Student: The target is the FAD assembly factor SdhE from an unclassified Sandarakinorhabdus, possibly just one domain of it: MSHDHRLRRLNFRAWHRGTKEADLLIGGFATRYAAGWNDAELRWFEAILDEQDVDVMGWAFGTIAVPPAFQGPLMDDLKKLDYVAVAMR

The starting design is an 89-residue minibinder: MDKKIKAFFDIFFEELEEEAAKFKDKKERKKAKEVIKKLKEIAEKLEKQGKSLREILKAVLKYLEENGPTPILLAGYRVALELIALADQ

Computed backbone of the complex, before any changes:
């Protein structure tokens, strides 16, 4: 399956979480970063999409501990929240 | 008192109070309002200690994560993300 098809599918999933806050965080993150991701980073994000949105938000805001499987540079980027302002525009 | 931090949390708590008012059950509404009162005390204390906006927000959201109720926690994430987005403009 093409890399482009995979990206379009994950962007759709990221922006259709069912709440405005989860769409803004998860969708905004994908919009900001996903075009540059390699296969491992895509797998990481696809695993994030399978998690509960409230847990992902708690990880991003630092209110709950990040599981070891999700720790790393992409989680550090998620915690920056600097992509949220762009997503709102 | 930092005017930007005060303005952020004035709006943040106003929005949470509006969410608390949406509870149909009187006991749940009262519990939500009591939690919000505790959040305001936490924010005021940390603000006086010179904590940053992100440090105060993390502490407030952590208390919500631990004490609920879930609709107020989700509103907290939503309003925080919206206000963070506006602060970059």
């Amino acid at each position: 399956m093409s890399h482009d098809h995979r990206l379009r599918r994950l962007n759709f999933r990221a922006w259709h979480r069912g709440t405005k806050e989860a769409d803004l965080l998860i969708g905004g993150f994908a919009t900001r970063y996903a075009a540059g991701w390699n296969d491992a980073e895509l797998r990481w994000f696809e695993a994030i999409l399978d998690e509960q949105d409230v847990d992902v938000m708690g990880w991003a805001f630092g209110t709950i501990a990040v599981p070891p499987a999700f720790q790393g540079p992409l989680m550090d980027d998620l915690k920056k929240l600097d992509y949220v302002a762009v997503a709102m525009r | 008192m930092d005017k930007k931090i005060k303005a952020f949390f004035d709006i943040f708590f106003e929005e949470l109070e509006e969410e608390a008012a949406k509870f149909k059950d009187k006991k749940e509404r009262k519990k939500a309002k009591e939690v919000i009162k505790k959040l305001k005390e936490i924010a005021e204390k940390l603000e006086k200690q010179g904590k940053s906006l992100r440090e105060i927000l993390k502490a407030v959201l952590k208390y919500l994560e631990e004490n609920g109720p879930t609709p107020i926690l989700l509103a907290g994430y939503r309003v925080a993300l919206e206000l963070i987005a506006l602060a970059d403009q």

Where do they meet?

Tutor: Binder helices 3 and 4 lie against a largely helical site. The binder's L57, L61, Y77, A80, L81 and I84 surround the target's F61. Helix 3 also follows the target loop from G62 to I64, while helix 4 reaches target E21, V84 and M88. All structures and effects on binding here are computed, not measured.

Student: The first design combines E65→I and I84→W. Binder E65 rests against target I64, and I84 against target F61. Would this be a stronger or a weaker candidate?

Tutor: Weaker, the prediction suggests, so the starting design remains our template, the best so far and the basis for further substitutions. No reliable binding pose emerges. Tryptophan may be too bulky beside target F61, but either substitution could be responsible.

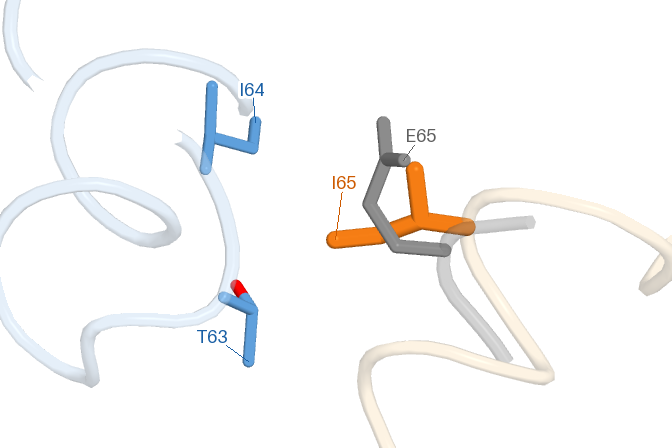
Binder E65→I is shown near target T63 and I64, with the old side chain gray, the new one orange and target residues blue. Each close-up shows one of several predicted models, with close polar atoms joined by dashes; some don't hold up in repeat predictions, and the text doesn't count them.

Student: Binder L61 touches target F61, while Y77 touches target M57 and F61 and hydrogen-bonds to T63. Do L61→I and Y77→K make the association less stable?

Tutor: Yes, it is predicted to be far less stable, and the binder cannot be placed with confidence. Trading an aromatic ring for a charge on a hydrophobic patch is plausibly costly, though the isoleucine may contribute.

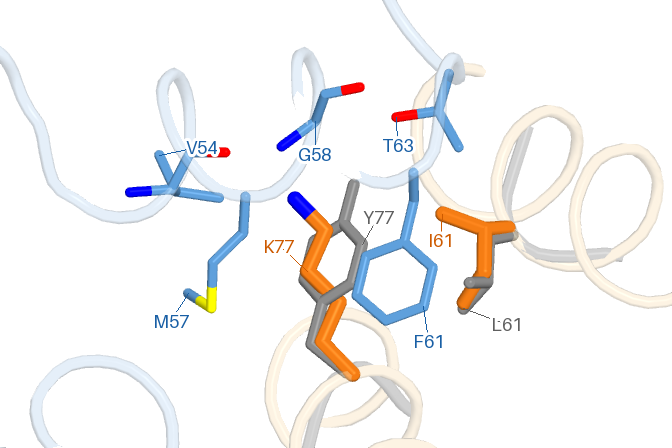
Binder Y77→K and L61→I are laid onto the earlier design's pose, near target M57, F61 and T63.

Student: Binder E65 lies against target I64, and L74, in helix 4, against target V54. Is a design with E65→Q and L74→H stronger or weaker than the template?

Tutor: Stronger, as modelled, and it becomes the template. Q65 keeps the contact with target I64, and H74 hydrogen-bonds to target E21. The gain could come from giving that carboxylate a polar partner, from removing a charge beside a hydrophobic residue, or both.

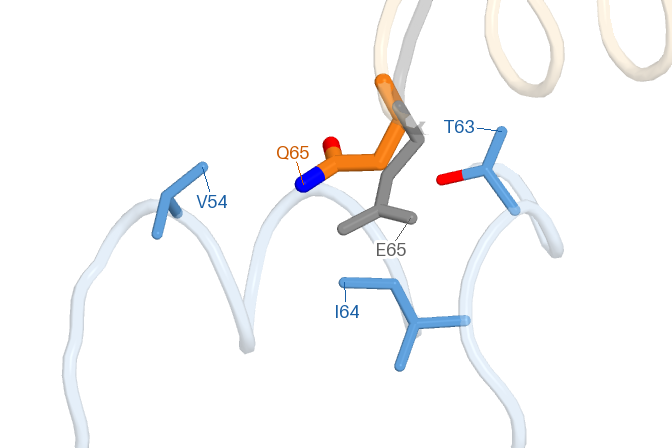
Binder E65→Q is shown with target V54, T63 and I64.

Student: Binder L57 and Y77 both touch target F61, and the tyrosine also reaches target M57 and T63. Do L57→I and Y77→L make the binder stick better?

Tutor: No, predicted binding is worse. I57 has no lasting contact with the target, and L77 keeps only target F61. Both seem to cover the patch less fully than the residues they replace.

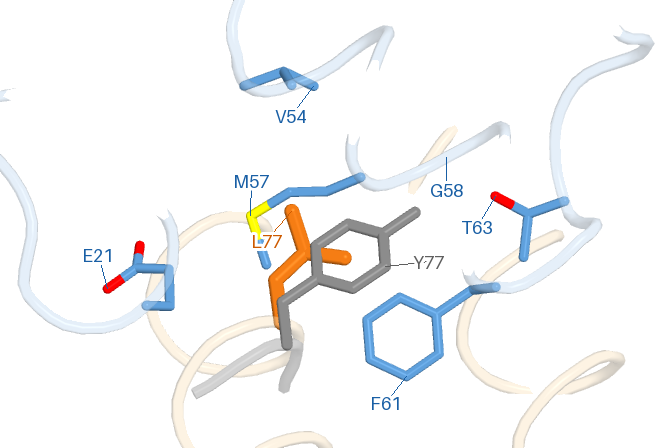
Binder Y77→L is shown with target M57, F61 and T63.

Student: In helix 4, binder L73 grazes target V54, and binder L81 sits among target E21, L25, M57, F61 and V84. Do L73→H and L81→N impair binding?

Tutor: Yes, computed binding is severely impaired, with no dependable pose. The likelier cause is asparagine, a small polar residue, taking a leucine's place in a mostly hydrophobic pocket, although the two effects cannot be separated.

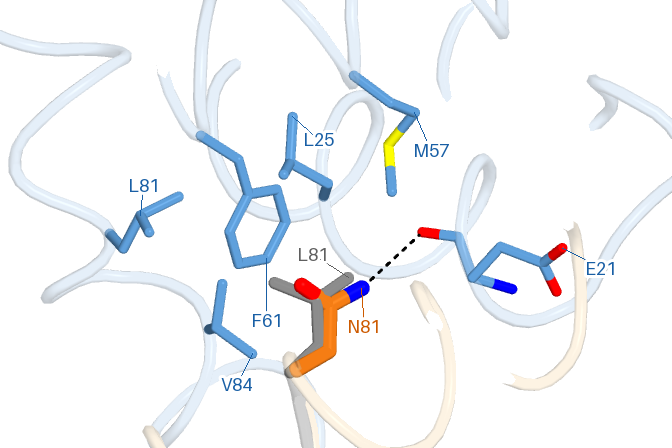
Binder L81→N is shown among target E21, L25, M57, F61 and V84.

Student: Binder E82, also in helix 4, forms a salt bridge with target K20 and touches target M88. Could E82→P weaken the interaction?

Tutor: Yes, it is expected to. Proline still touches target M88, but the salt bridge is gone. Proline also lacks the backbone NH that a helix uses for hydrogen bonding, so strain may add to the loss.

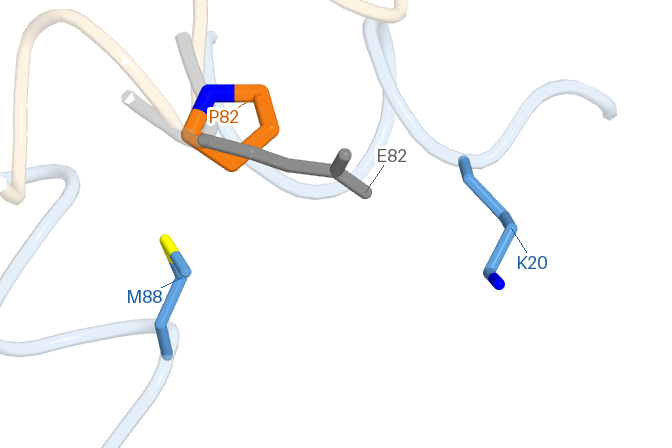
Binder E82→P is shown with target K20 and M88.

Student: In helix 3, binder R54 hydrogen-bonds to the backbone of target K79, and L61 leans on target F61. Would R54→Q with L61→I make a stronger or a weaker candidate?

Tutor: Weaker, by prediction. Q54 only brushes target K79, K80 and L81, while I61 touches target F61 and T63. Binder K62 and Q65 gain hydrogen bonds to target T63, but Y77 loses its own, and Q65 leaves target I64. The new bonds apparently fail to offset the losses, perhaps including arginine's long reach.

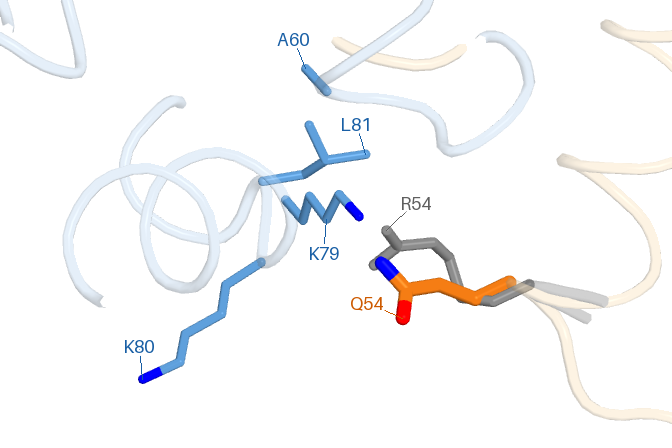
Binder R54→Q is shown with target K79, K80 and L81.

Student: Binder Y77 meets target M57, F61 and T63, and binder A85, further along helix 4, meets target V84, A85 and M88. Do Y77→F and A85→P destabilize the association?

Tutor: Yes, the modelled association is less stable. F77 touches target E21, M57 and F61 but cannot hydrogen-bond to T63, and binder Q65 shifts from target I64 to T63. P85 loses target M88. Proline may distort the helix, though this pair cannot assign the blame.

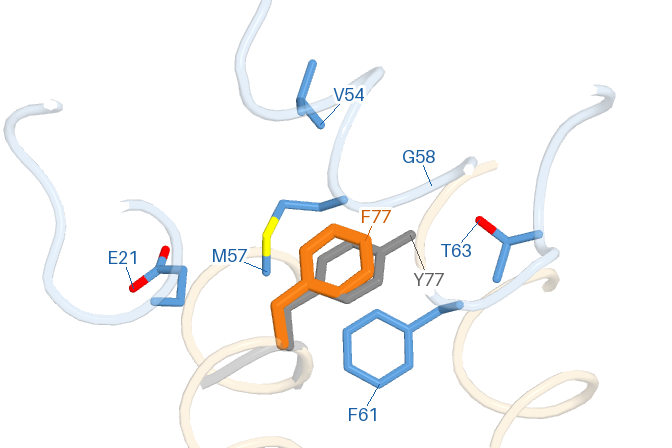
Binder Y77→F is shown with target E21, M57, F61 and T63.

Student: Binder E15, in helix 1, makes no consistent contact with the target. Is the E15→Q design stronger or weaker than the template?

Tutor: It is predicted to be stronger, so Q15 joins Q65 and H74 in the template. Glutamine makes no consistent contact either, so the contacts do not explain the gain.

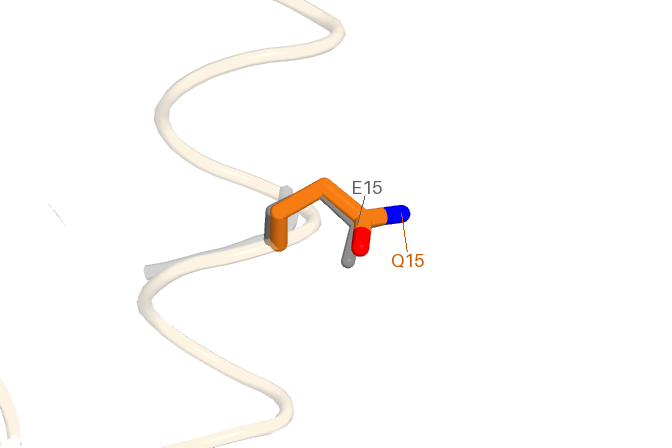
Binder E15→Q is shown with no target residue close enough to draw.

Student: Binder Y77 still lies on target M57 and F61 and bonds to T63, while A80, one turn along, touches target F61. Do Y77→F and A80→G make the binder stick better?

Tutor: Yes, computed binding improves, and both enter the template. F77 lies against target M57, G58 and F61, G80 only skims target F61, and binder L81 loses target M57. Removing the alanine methyl may let the ring settle differently. Since F77 also appears in a losing design, it cannot take the credit alone, but the tyrosine's hydrogen bond looks dispensable here.

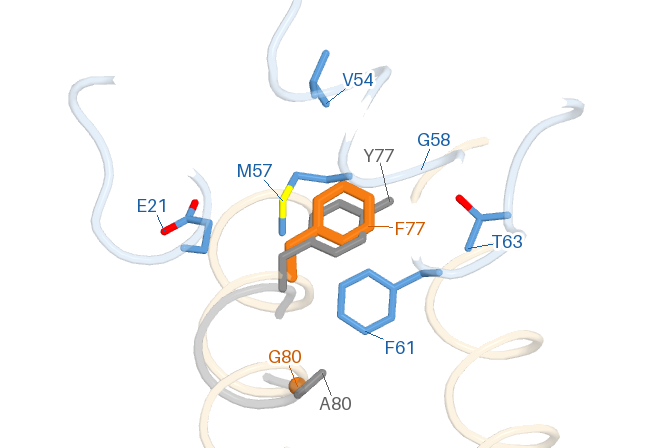
Binder Y77→F and A80→G are shown with target M57, G58, F61 and T63.

Student: Binder L57, in helix 3, presses against target F61. Does L57→F impair binding?

Tutor: Yes, predicted binding falls sharply. F57 still touches target F61, but binder F77 trades target G58 for E21, and binder L81 trades the target's L81 for M57. The larger ring may push an already snug cluster out of position.

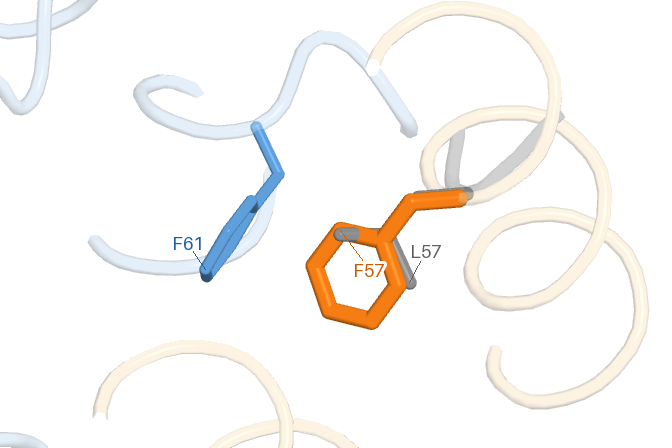
Binder L57→F is shown beside target F61.

Student: Binder K33, in helix 2, has no persistent partner on the target. Could K33→Q weaken the interaction?

Tutor: Unlikely; it is expected to stay similar, and the template keeps K33. Glutamine finds no partner either, as fits a position outside the interface.

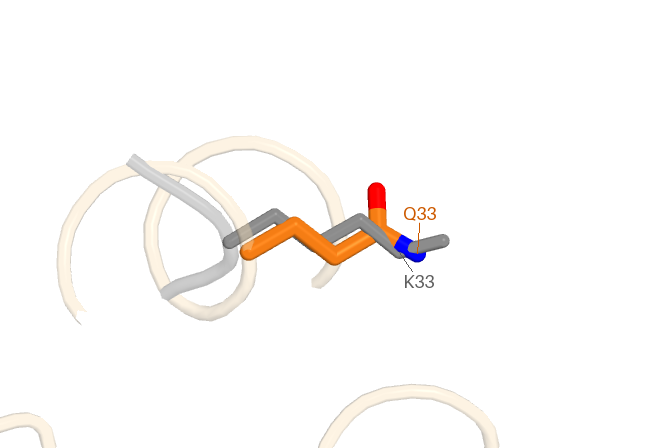
Binder K33→Q is shown with no target residue near enough to appear.

Student: Binder R78, in helix 4, rests on target E21, and binder L81 touches the target's E21, L25, F61, L81 and V84. Would R78→N with L81→M be a stronger or a weaker candidate?

Tutor: Much weaker, the prediction suggests. N78 scarcely reaches target K20 and E21. M81 keeps its neighbours except the target's L81, and binder F77 loses target G58. Asparagine may be too short, and it removes a positive charge near target E21; flexible methionine may also fit less well.

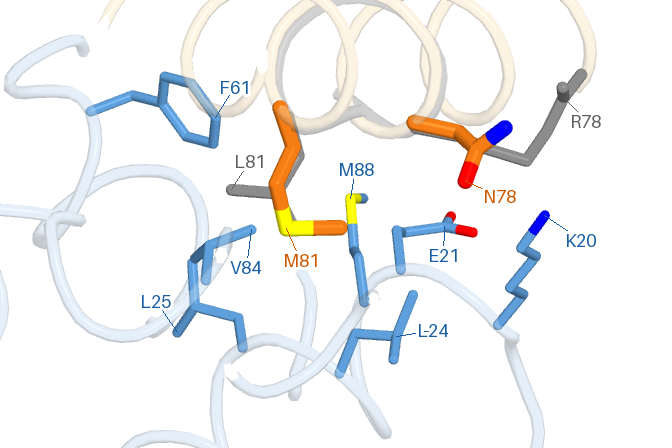
Binder L81→M and R78→N are shown with target K20, E21, L25, F61 and V84.

Student: Binder L57 touches target F61, while E82 pairs with target K20 and touches target M88. Do L57→F and E82→R make the association less stable?

Tutor: Yes, far less stable, as computed. F57 keeps target F61 and R82 keeps target M88, but the salt bridge disappears. Binder R54 loses its bond to target K79, and the two chains' L81 residues separate. Arginine near a lysine is probably unfavorable, but L57→F alone already does great harm, so arginine's share is unclear.

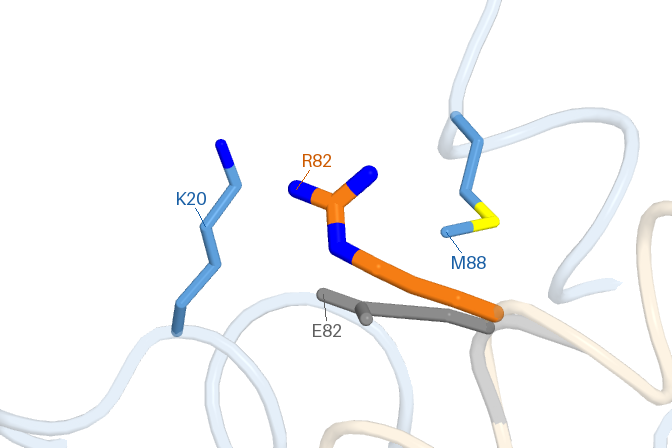
Binder E82→R is shown with target K20 and M88.

Student: Binder K58, in helix 3, lies over target G62. Is the K58→Y design stronger or weaker than the template?

Tutor: Far weaker, by prediction. Tyrosine contacts target F61 instead, and binder R54 loses its hydrogen bond to target K79. A rigid ring may fit poorly where a flexible chain lies, nudging helix 3 aside.

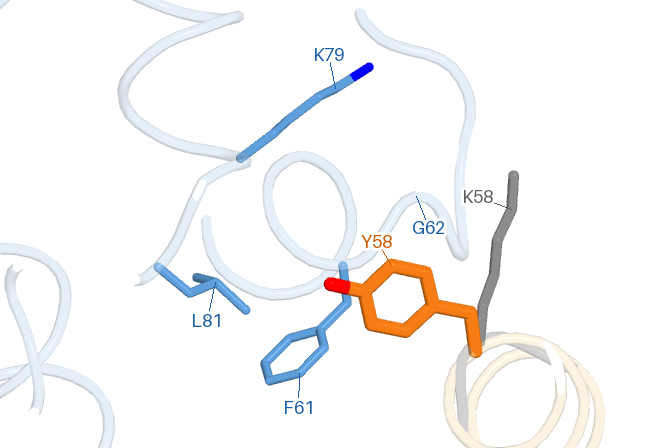
Binder K58→Y is shown with target F61, G62 and K79.

Student: Binder R54 bonds to the backbone of target K79 and touches the target's L81, while the binder's L81 fills the pocket around target L25, F61 and V84. Do R54→E and L81→N make the binder stick better?

Tutor: No, predicted binding is much worse, and no trustworthy pose results. Glutamate cannot donate hydrogen bonds as arginine does, and asparagine probably suits the pocket poorly. Both designs containing L81→N fare very badly, though neither isolates it.

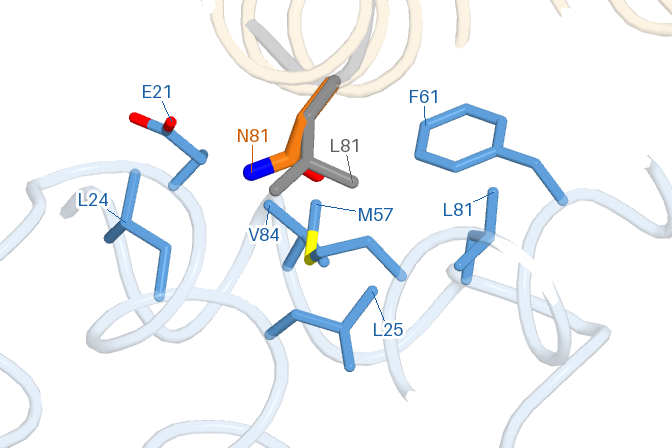
Binder L81→N is laid onto the earlier design's pose, among target L25, F61, L81 and V84.

Student: Which design comes out best overall?

Tutor: The template carrying E15→Q, E65→Q, L74→H, Y77→F and A80→G. It is predicted to bind far better than the start, with a confidently modelled interface. Its sequence is: MDKKIKAFFDIFFEQLEEEAAKFKDKKERKKAKEVIKKLKEIAEKLEKQGKSLREILKAVLKYLQENGPTPILHAGFRVGLELIALADQ

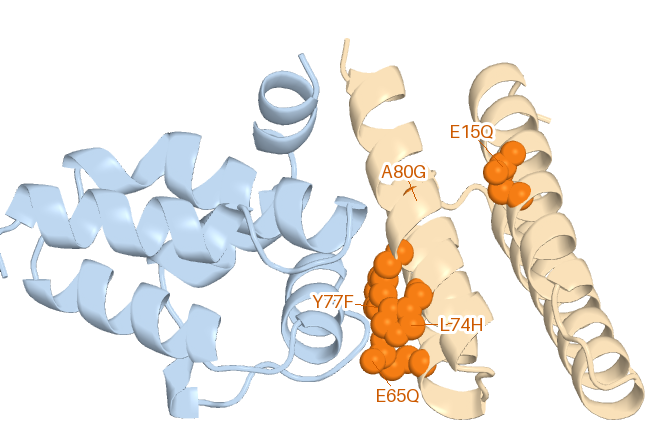
The final complex is shown with the target pale blue, the binder pale orange and side chains that differ from the start as orange spheres.

Student: What does this target want from a binder?

Tutor: The predictions favor a closely fitted hydrophobic cluster around target F61: leucines at binder positions 57, 61 and 81, and an aromatic ring at 77, best as phenylalanine paired with glycine at 80. A small alanine at 85 fits against target V84, A85 and M88.

Around that core, they favor long polar side chains. Binder R54 reaches the backbone of target K79, K58 covers target G62, Q65 bonds to target T63, R78 lies on target E21, and E82 pairs with target K20. Binder Q15 and H74 are retained, though neither is among the final interface contacts.

They argue against aromatic bulk at binder positions 57 and 58, and against proline at 82. With less certainty, because those substitutions come in pairs, they also disfavor charged or polar residues at 77 and 81, isoleucine at 57 and 61, tryptophan at 84, proline at 85, and shorter replacements for the arginines at 54 and 78.